# Designing a minibinder for the mRNA interferase RelE from Chlamydiota

Target sequence: MTKKYKIEFNKKCLKDLKKIPPVFRNQIQEKVGQLAGNPRLEGFKKLQGSKKIPLYRVRCGDYRIVYVVNDDVLLILILEIGHRSTIYRNF

Starting binder sequence: QEEKDKKKFEKLIDIMLNGDRKTIVKLLKDPKNDKVMKKMYDKSSKAAQLLFLVLKSFMKNGYPDLAVYVAMRVMADDENYYQ

Predicted complex (target, then binder):
């Protein structure tokens, strides 16, 4: 009876993943798969959020996966994936 | 005050769901709108759900960069993002 979340990727992430070397891309994809079973994996960090729609980050080596979790509909939006030196605040 | 913020927030959501890219970008670059959205996101579960719908819409319907922008400006603490 373990909850399983649906994963939806931002199209930007799909484009960015093509630029990441394959071995790291595979590790990132494996981590994302783990999030579907547990959106709060060991080492996750809550970046900010309401009680129901939190924004999180997990690490995968030197890469970061930024995602939003909606527990009401069991859905995870993968917003951004990138190297820790480039995934940041051009905003 | 609270009702003004809610009313403005609902108008912003409507524009983001229904407007063209140019209009949405102009809206998102106004710091007054950022403040209203952040305040409503932080204190209202309904507002947070509406922002979630905006993110889904942007991701699926042709504005993937704006989805990241909204999350970063409204939903993230800059200091924590890069750790």
């Amino acid at each position: 009876m373990t909850k399983k979340y649906k994963i939806e990727f931002n199209k930007k992430c799909l484009k960015d993943l093509k630029k990441i070397p394959p071995v790291f891309r595979n590790q990132i994809q494996e981590k994302v798969g783990q999030l579907a079973g547990n959106p709060r994996l060991e080492g996750f960090k809550k970046l900010q959020g309401s009680k129901k729609i939190p924004l999180y980050r997990v690490r995968c080596g030197d890469y970061r996966i930024v995602y939003v979790v909606n527990d009401d509909v069991l859905l995870i939006l993968i917003l951004e994936i990138g190297h820790r030196s480039t995934i940041y605040r051009n905003f | 005050q609270e009702e003004k913020d809610k009313k403005k927030f609902e108008k912003l959501i409507d524009i983001m769901l229904n407007g063209d890219r140019k209009t949405i970008v102009k809206l998102l670059k106004d710091p007054k709108n950022d403040k209203v959205m952040k305040k409503m996101y932080d204190k209202s579960s309904k507002a947070a759900q509406l922002l979630f719908l905006v993110l889904k819409s942007f991701m699926k319907n042709g504005y993937p960069d704006l989805a990241v922008y909204v999350a970063m400006r409204v939903m993230a603490d800059d200091e924590n993002y890069y750790q």

All structures here are computer models, and their effects on binding are predicted rather than measured.

## Step 1: D42N+Y69Q

Briefly, what does D42N+Y69Q do to predicted binding? Very little, so the starting binder remains the template, the best design so far and the basis for the next mutations. Binder D42 gives up its hydrogen bond to target Q48, and binder Y69 its packing against target F91. Binder K56 gains a salt bridge to target E8, which may offset these losses.

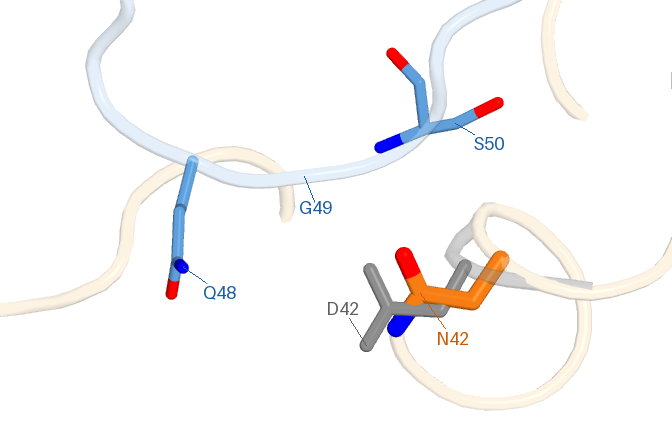
D42N near target Q48, G49 and S50, with the old side chain gray, the new one orange and target residues blue. Only one of the repeated predictions is pictured each time, with dashes for its possible hydrogen bonds; a bond that most other predictions lack is treated as absent in the text.

## Step 2: A48L

Hypothetically, would A48L make the binder worse or better? Much worse, the prediction says. Binder A48, in helix 4, rests against target I53, and with leucine there no reliable complex emerges. The spot probably suits a small side chain.

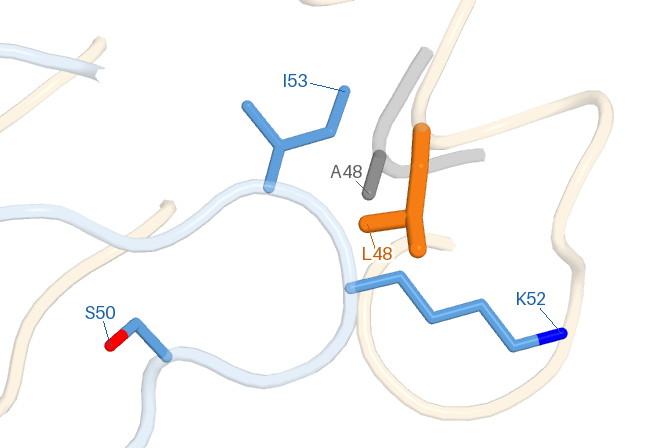
A48L beside target S50, K52 and I53.

## Step 3: A48Y+K60R

What happens to binding if we go with A48Y+K60R? It is predicted to weaken. The tyrosine reaches target K52 as well as I53, but binder Q49 loses I53 and binder D42 loses target Q48, perhaps through crowding. Binder K60 had no lasting contact, whereas arginine pairs with target E8 but sits near the like-charged target K6. Either mutation could be responsible.

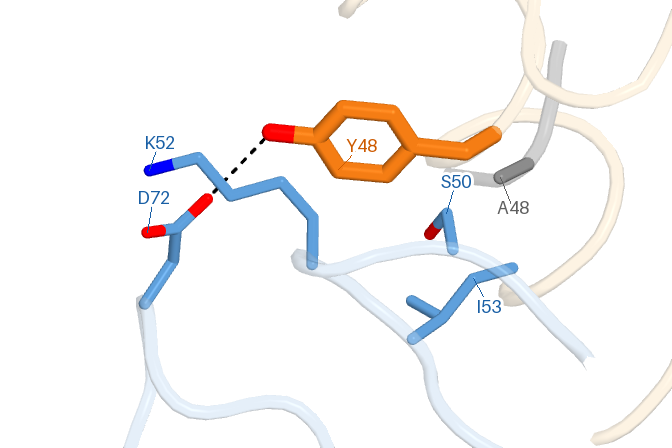
A48Y with target S50, K52, I53 and D72.

## Step 4: Y41I+M59R

Does Y41I+M59R bring about stronger binding than the template's? No, predicted binding weakens sharply, and no dependable pose is found. Isoleucine lacks the hydroxyl that likely makes binder Y41's hydrogen bond to the backbone of target I53. Arginine puts a charge where binder M59 lies against target E8, F9, N10 and L77. Either could disrupt the fit.

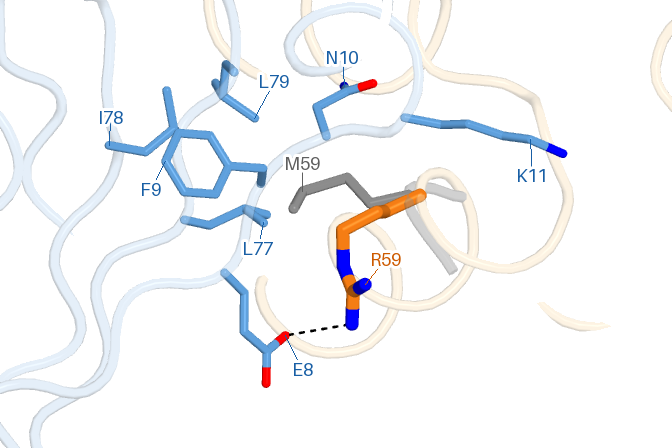
M59R among target E8 to K11 and L77 to L79.

## Step 5: P64D

Does P64D leave the target bound more firmly? No, about as firmly in the model, so it is not kept. At the start of helix 5, binder P64 makes a backbone hydrogen bond to target N10 and touches target K11. Aspartate retains both, packs against N10, and bonds to the target backbone at K11 and K12. Why this brings no clear gain is not evident.

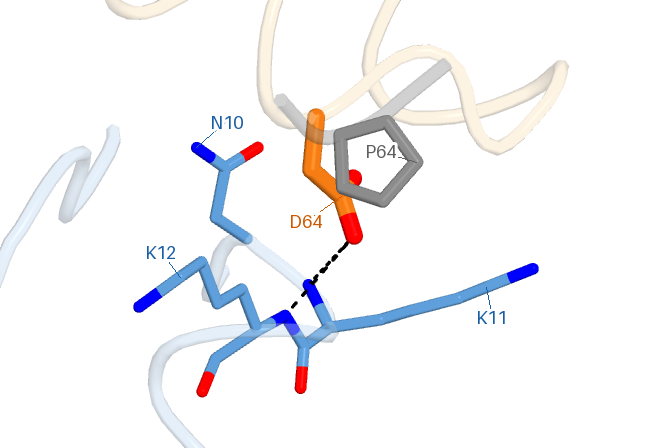
P64D next to target N10, K11 and K12.

## Step 6: Y41F+A76E

Is the Y41F+A76E variant a stronger binder? No, it is predicted to be far weaker, with no trustworthy pose. Phenylalanine keeps binder Y41's ring but cannot hydrogen-bond to the backbone of target I53. Glutamate adds bulk and charge where binder A76 grazes target L47, Q48 and L55. As in step 4, losing the tyrosine is a suspect, but it is not isolated.

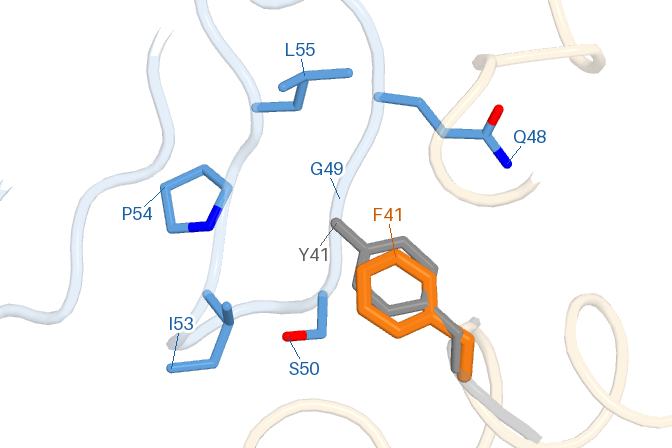
Y41F laid onto the earlier design's pose, with target Q48, G49, S50, I53, P54 and L55.

## Step 7: Y81N

Briefly, how does Y81N affect predicted binding? Hardly at all, and the template stands. Binder Y81, in the C-terminal tail, lies against target L47 and Y88, while asparagine holds no lasting contact. Binder D77 picks up target Q48, so the tail may be flexible enough to compensate.

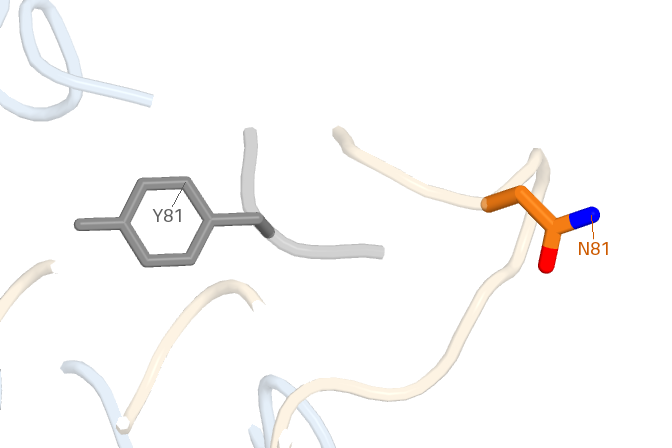
Y81N, with the old binder laid onto the new pose and no target residue close enough to draw.

## Step 8: M16L

Would M16L make binding worse or better? Better, by prediction, and this variant becomes the template. Neither side chain at this helix 1 position stays in touch with the target. Elsewhere, binder Y41 gains packing with target I53 and binder P64 loses target K11. Leucine may steady the binder's own helices, but the contacts do not explain the gain.

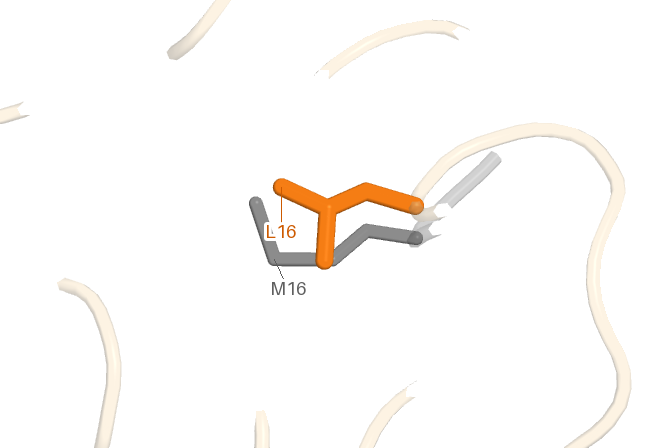
M16L, with no target residue close enough to draw.

## Step 9: D42Q+K56R

What happens with D42Q+K56R? Predicted binding improves, and both mutations are carried forward. Binder R56 keeps lysine's packing against target L75 and L77 and adds a salt bridge to target E8. Arginine suits such a site, with a long stem for the leucines and a charged tip for the glutamate. Binder D42 has no stable contact in this template, and glutamine only brushes target Q48 and S50. Binder Y41 also shifts toward target G49 and S50, so the credit cannot go to arginine alone.

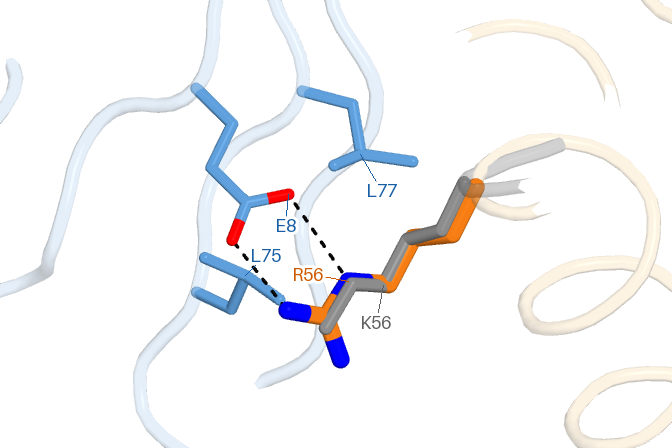
K56R with target E8, L75 and L77.

## Step 10: F52Y+V68Y

Does F52Y+V68Y bring about stronger binding? No, the model shows a large decline. Binder F52 nestles among target I53, V68, N70, L75 and L77. Tyrosine brings a hydroxyl into this mostly nonpolar patch and loses target V68. At binder position 68 in helix 5, tyrosine trades valine's contact with target Y88 for V66, E80, F91 and the I87 backbone. Binder R56 loses target L75, hinting that the larger side chains unsettle the fit.

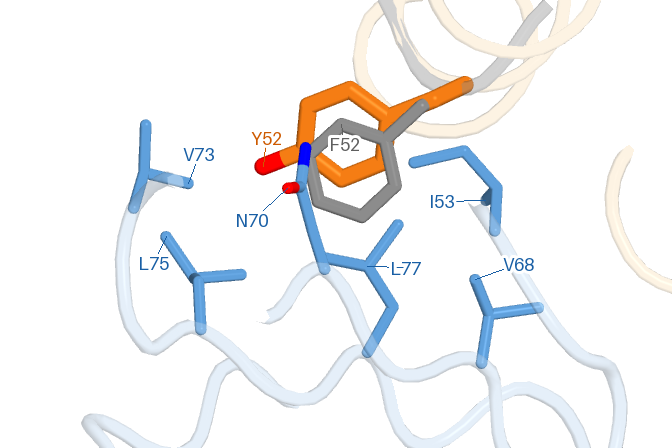
F52Y among target I53, V68, N70, V73, L75 and L77.

## Step 11: M75F+D77G

Does M75F+D77G hold the target more firmly? No, it is expected to hold about as firmly, and the template is unchanged. Binder M75 packs against target L55 and V68, whereas phenylalanine meets target I53, so one hydrophobic contact may stand in for another. Binder position 77 only skims target Q48 as either aspartate or glycine.

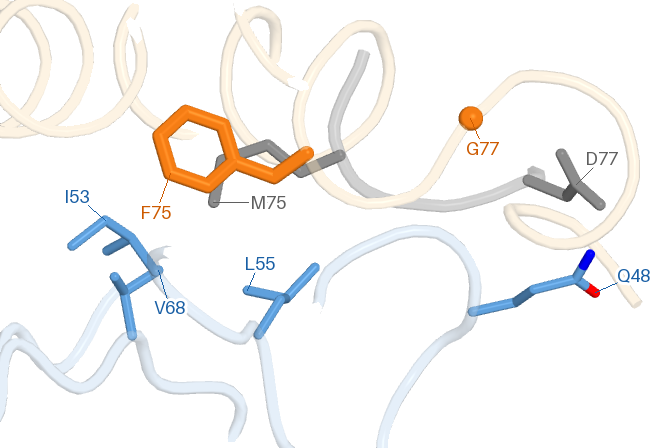
M75F+D77G with target Q48, I53, L55 and V68.

## Step 12: L55F+D65N

Is the L55F+D65N variant a stronger binder? No, it is computed to be much weaker. Binder L55 lightly touches target V68, L77 and L79, yet the larger phenylalanine finds no lasting contact. Binder D65 lies against target F91, while asparagine only grazes target K12. The pose shifts and binder M59 loses target E8. The ring may not fit, though either mutation could move the binder.

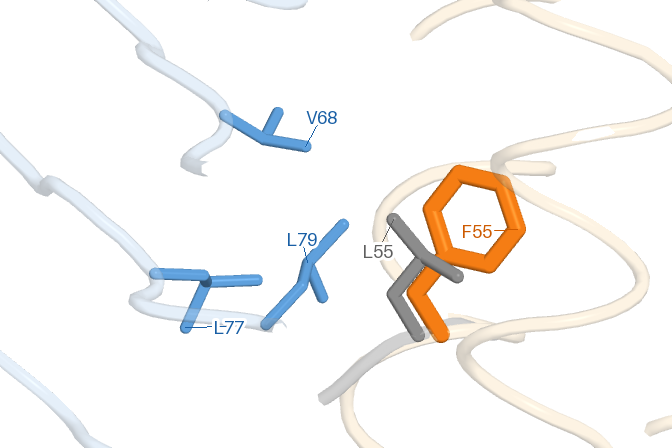
L55F near target V68, L77 and L79.

## Step 13: P64D+M72A

Briefly, what does P64D+M72A do to predicted binding? It improves it, giving a new template. Binder D64 keeps proline's backbone hydrogen bond to target N10, packs against target N10, K11 and K12, and bonds to the K12 backbone. A negative charge plausibly suits these lysines. Alanine gives up only binder M72's faint contact with target Y88 and F91, and binder S45 and Q49 gain target K52. P64D alone was neutral in step 5, so the gain may depend on M72A or on the mutations adopted since.

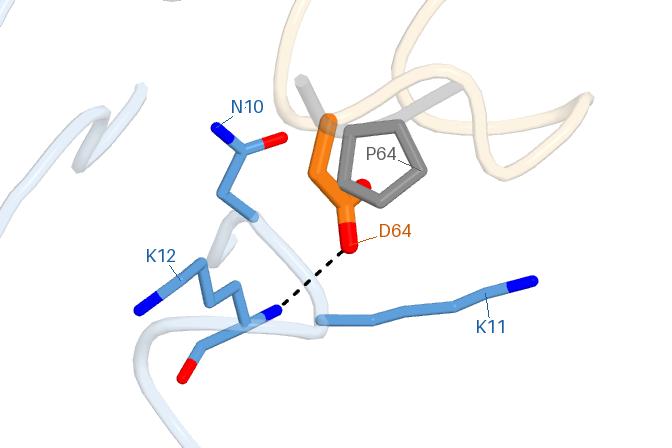
P64D beside target N10, K11 and K12.

## Step 14: M75H+Y81H

Would M75H+Y81H make the binder worse or better? Worse, according to the model. Binder H75 keeps target L55 and reaches target S50 and the I53 backbone, but loses target V68. In this template, binder Y81 packs against target L55, V66 and E80 and hydrogen-bonds to target R64 and E80. Histidine holds none of these, and the pose shifts. Y81 may matter more than in step 7, or position 75 may prefer a nonpolar side chain.

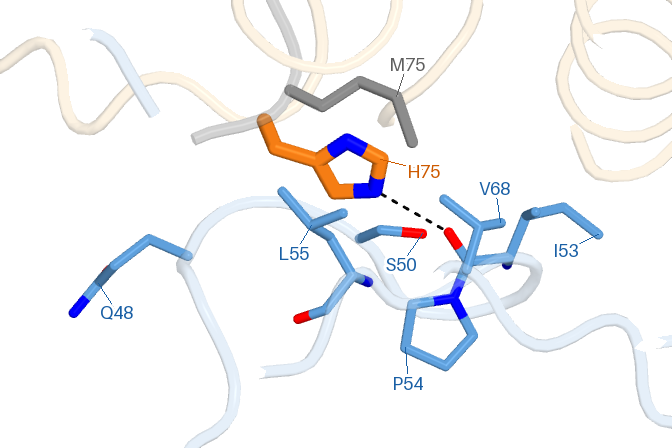
M75H with target Q48, S50, I53, P54, L55 and V68.

## Step 15: A48L

What happens if we go with A48L in this template? Predicted binding gets weaker, though less drastically than in step 2. Leucine still touches target I53, but binder Y41 loses its bond to the I53 backbone, and binder S45 and Q49 lose target K52. The extra bulk seems to push this target loop away.

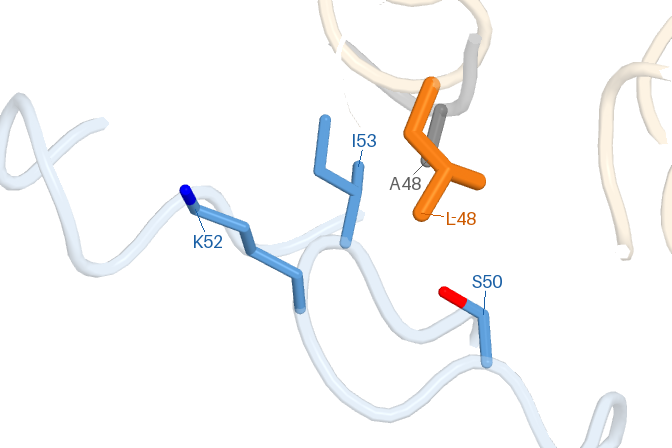
A48L with target S50, K52 and I53.

## Step 16: V68Y+D77G

Does V68Y+D77G bring about stronger binding? No, it is predicted to weaken greatly. Binder V68 here touches target E80. Tyrosine adds a hydrogen bond to it and reaches target L79 and F91, but binder M75 loses target V68 and binder Y81 loses target V66. Glycine drops only a faint contact with target L47. D77G was tolerated in step 11 and V68Y also figured in step 10's decline, so tyrosine is the likelier cause.

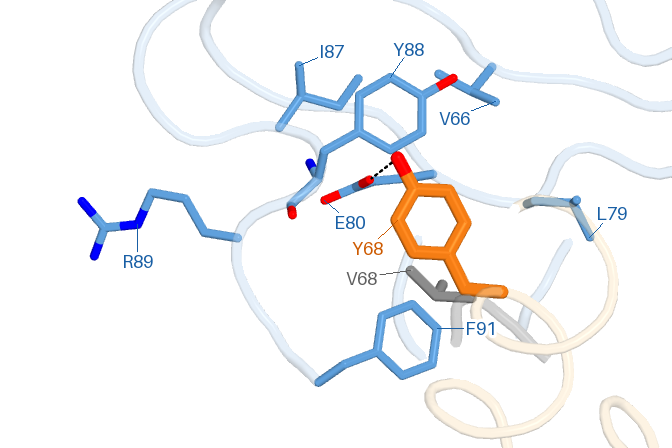
V68Y among target V66, L79, E80, I87, Y88, R89 and F91.

## Step 17: M59P+A71G

Does M59P+A71G leave the target bound more firmly? No, far less firmly by prediction, and no credible complex forms. Proline removes binder M59's reach to target E8, F9, N10 and L77, while glycine removes binder A71's contact with target L55. Both tend to destabilize helices, so helices 4 and 5 may suffer too.

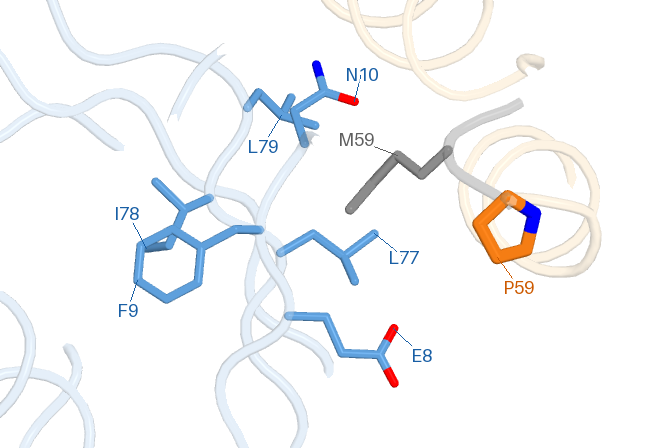
M59P laid onto the earlier design's pose, with target E8 to N10 and L77 to L79.

## Step 18: L66N+Y82N

Is the L66N+Y82N variant a stronger binder? No, it is modelled as far weaker, with no settled pose. Binder L66 has no regular target contact, but may support the fold in a way that polar asparagine cannot. Replacing binder Y82 removes a ring that rests against target Y88. The two effects cannot be separated.

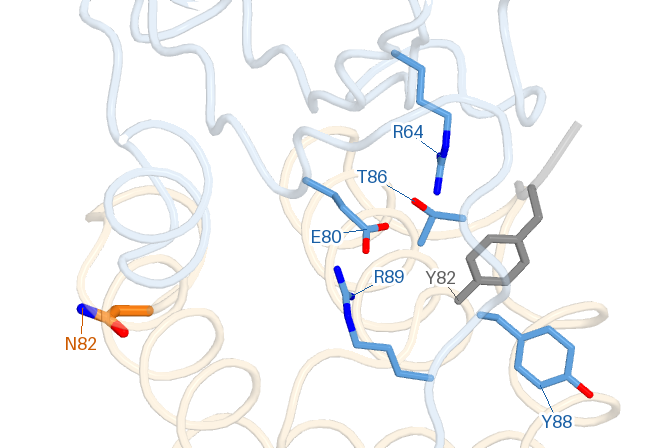
Y82N laid onto the earlier design's pose, with target R64, E80, T86, Y88 and R89.

## Step 19: D64S+V68P

Briefly, what does D64S+V68P do to predicted binding? It impairs it. Serine keeps the backbone bond to target N10 but loses aspartate's packing with target N10, K11 and K12 and its bond to K12. Proline touches target E80 as valine does, yet may distort helix 5. Either could contribute.

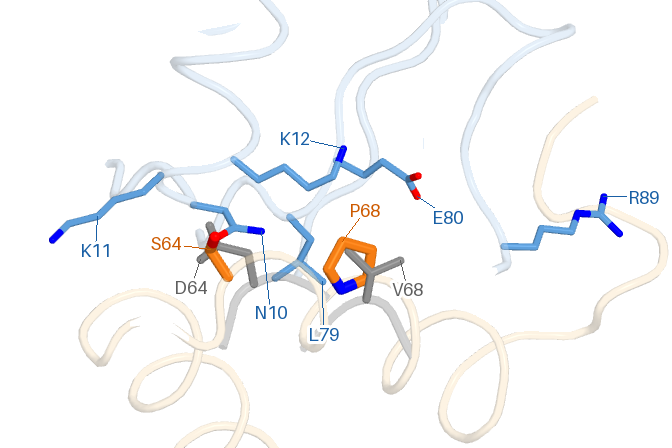
D64S+V68P with target N10, K11, K12, L79, E80 and R89.

## The resulting design

The best design comes from step 13 and carries M16L+D42Q+K56R+P64D+M72A. It is predicted to bind far better than the starting binder, with a confidently modelled interface.

Final binder sequence: QEEKDKKKFEKLIDILLNGDRKTIVKLLKDPKNDKVMKKMYQKSSKAAQLLFLVLRSFMKNGYDDLAVYVAARVMADDENYYQ

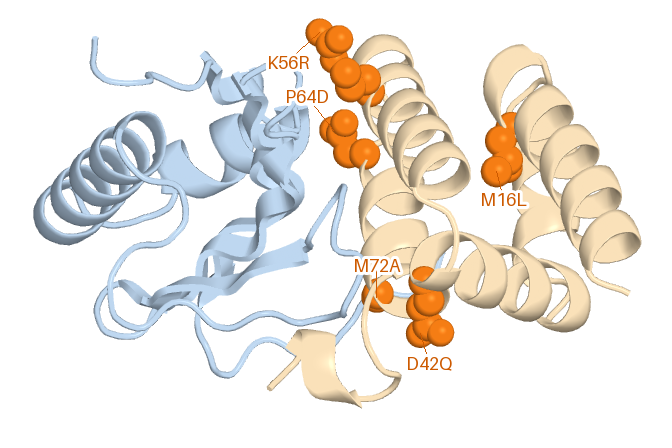
The whole final complex, with the target pale blue, the binder pale orange and side chains that differ from the start as orange spheres.

## What this target wants from a binder

The predictions favor nonpolar side chains over the target's strands. Binder F52, L55 and M59 in helix 4 converge on target L77, while binder A71 and M75 in helix 5 cover target L55. Binder position 75 appears to tolerate phenylalanine too.

Around that patch, they favor well-matched polar groups: binder Y41 bonding to the backbone of target I53, binder Q49 to target N70 and D72, binder R56 pairing with target E8, and binder D64 beside target N10 to K12. In the tail, binder Y81 and Y82 offer rings to target V66 and Y88. Most of these preferences rest on paired mutations or modelled contacts, so they are tentative.

The clearest thing to avoid is bulk at binder position 48, where alanine fits against target I53. The predictions also lean against tyrosine at binder position 68, larger rings at 52 and 55, replacing Y41 or M59, and proline or glycine within the contacting helices. Extra contacts do not guarantee a better prediction, and a residue away from the target, such as binder L16, can still improve it.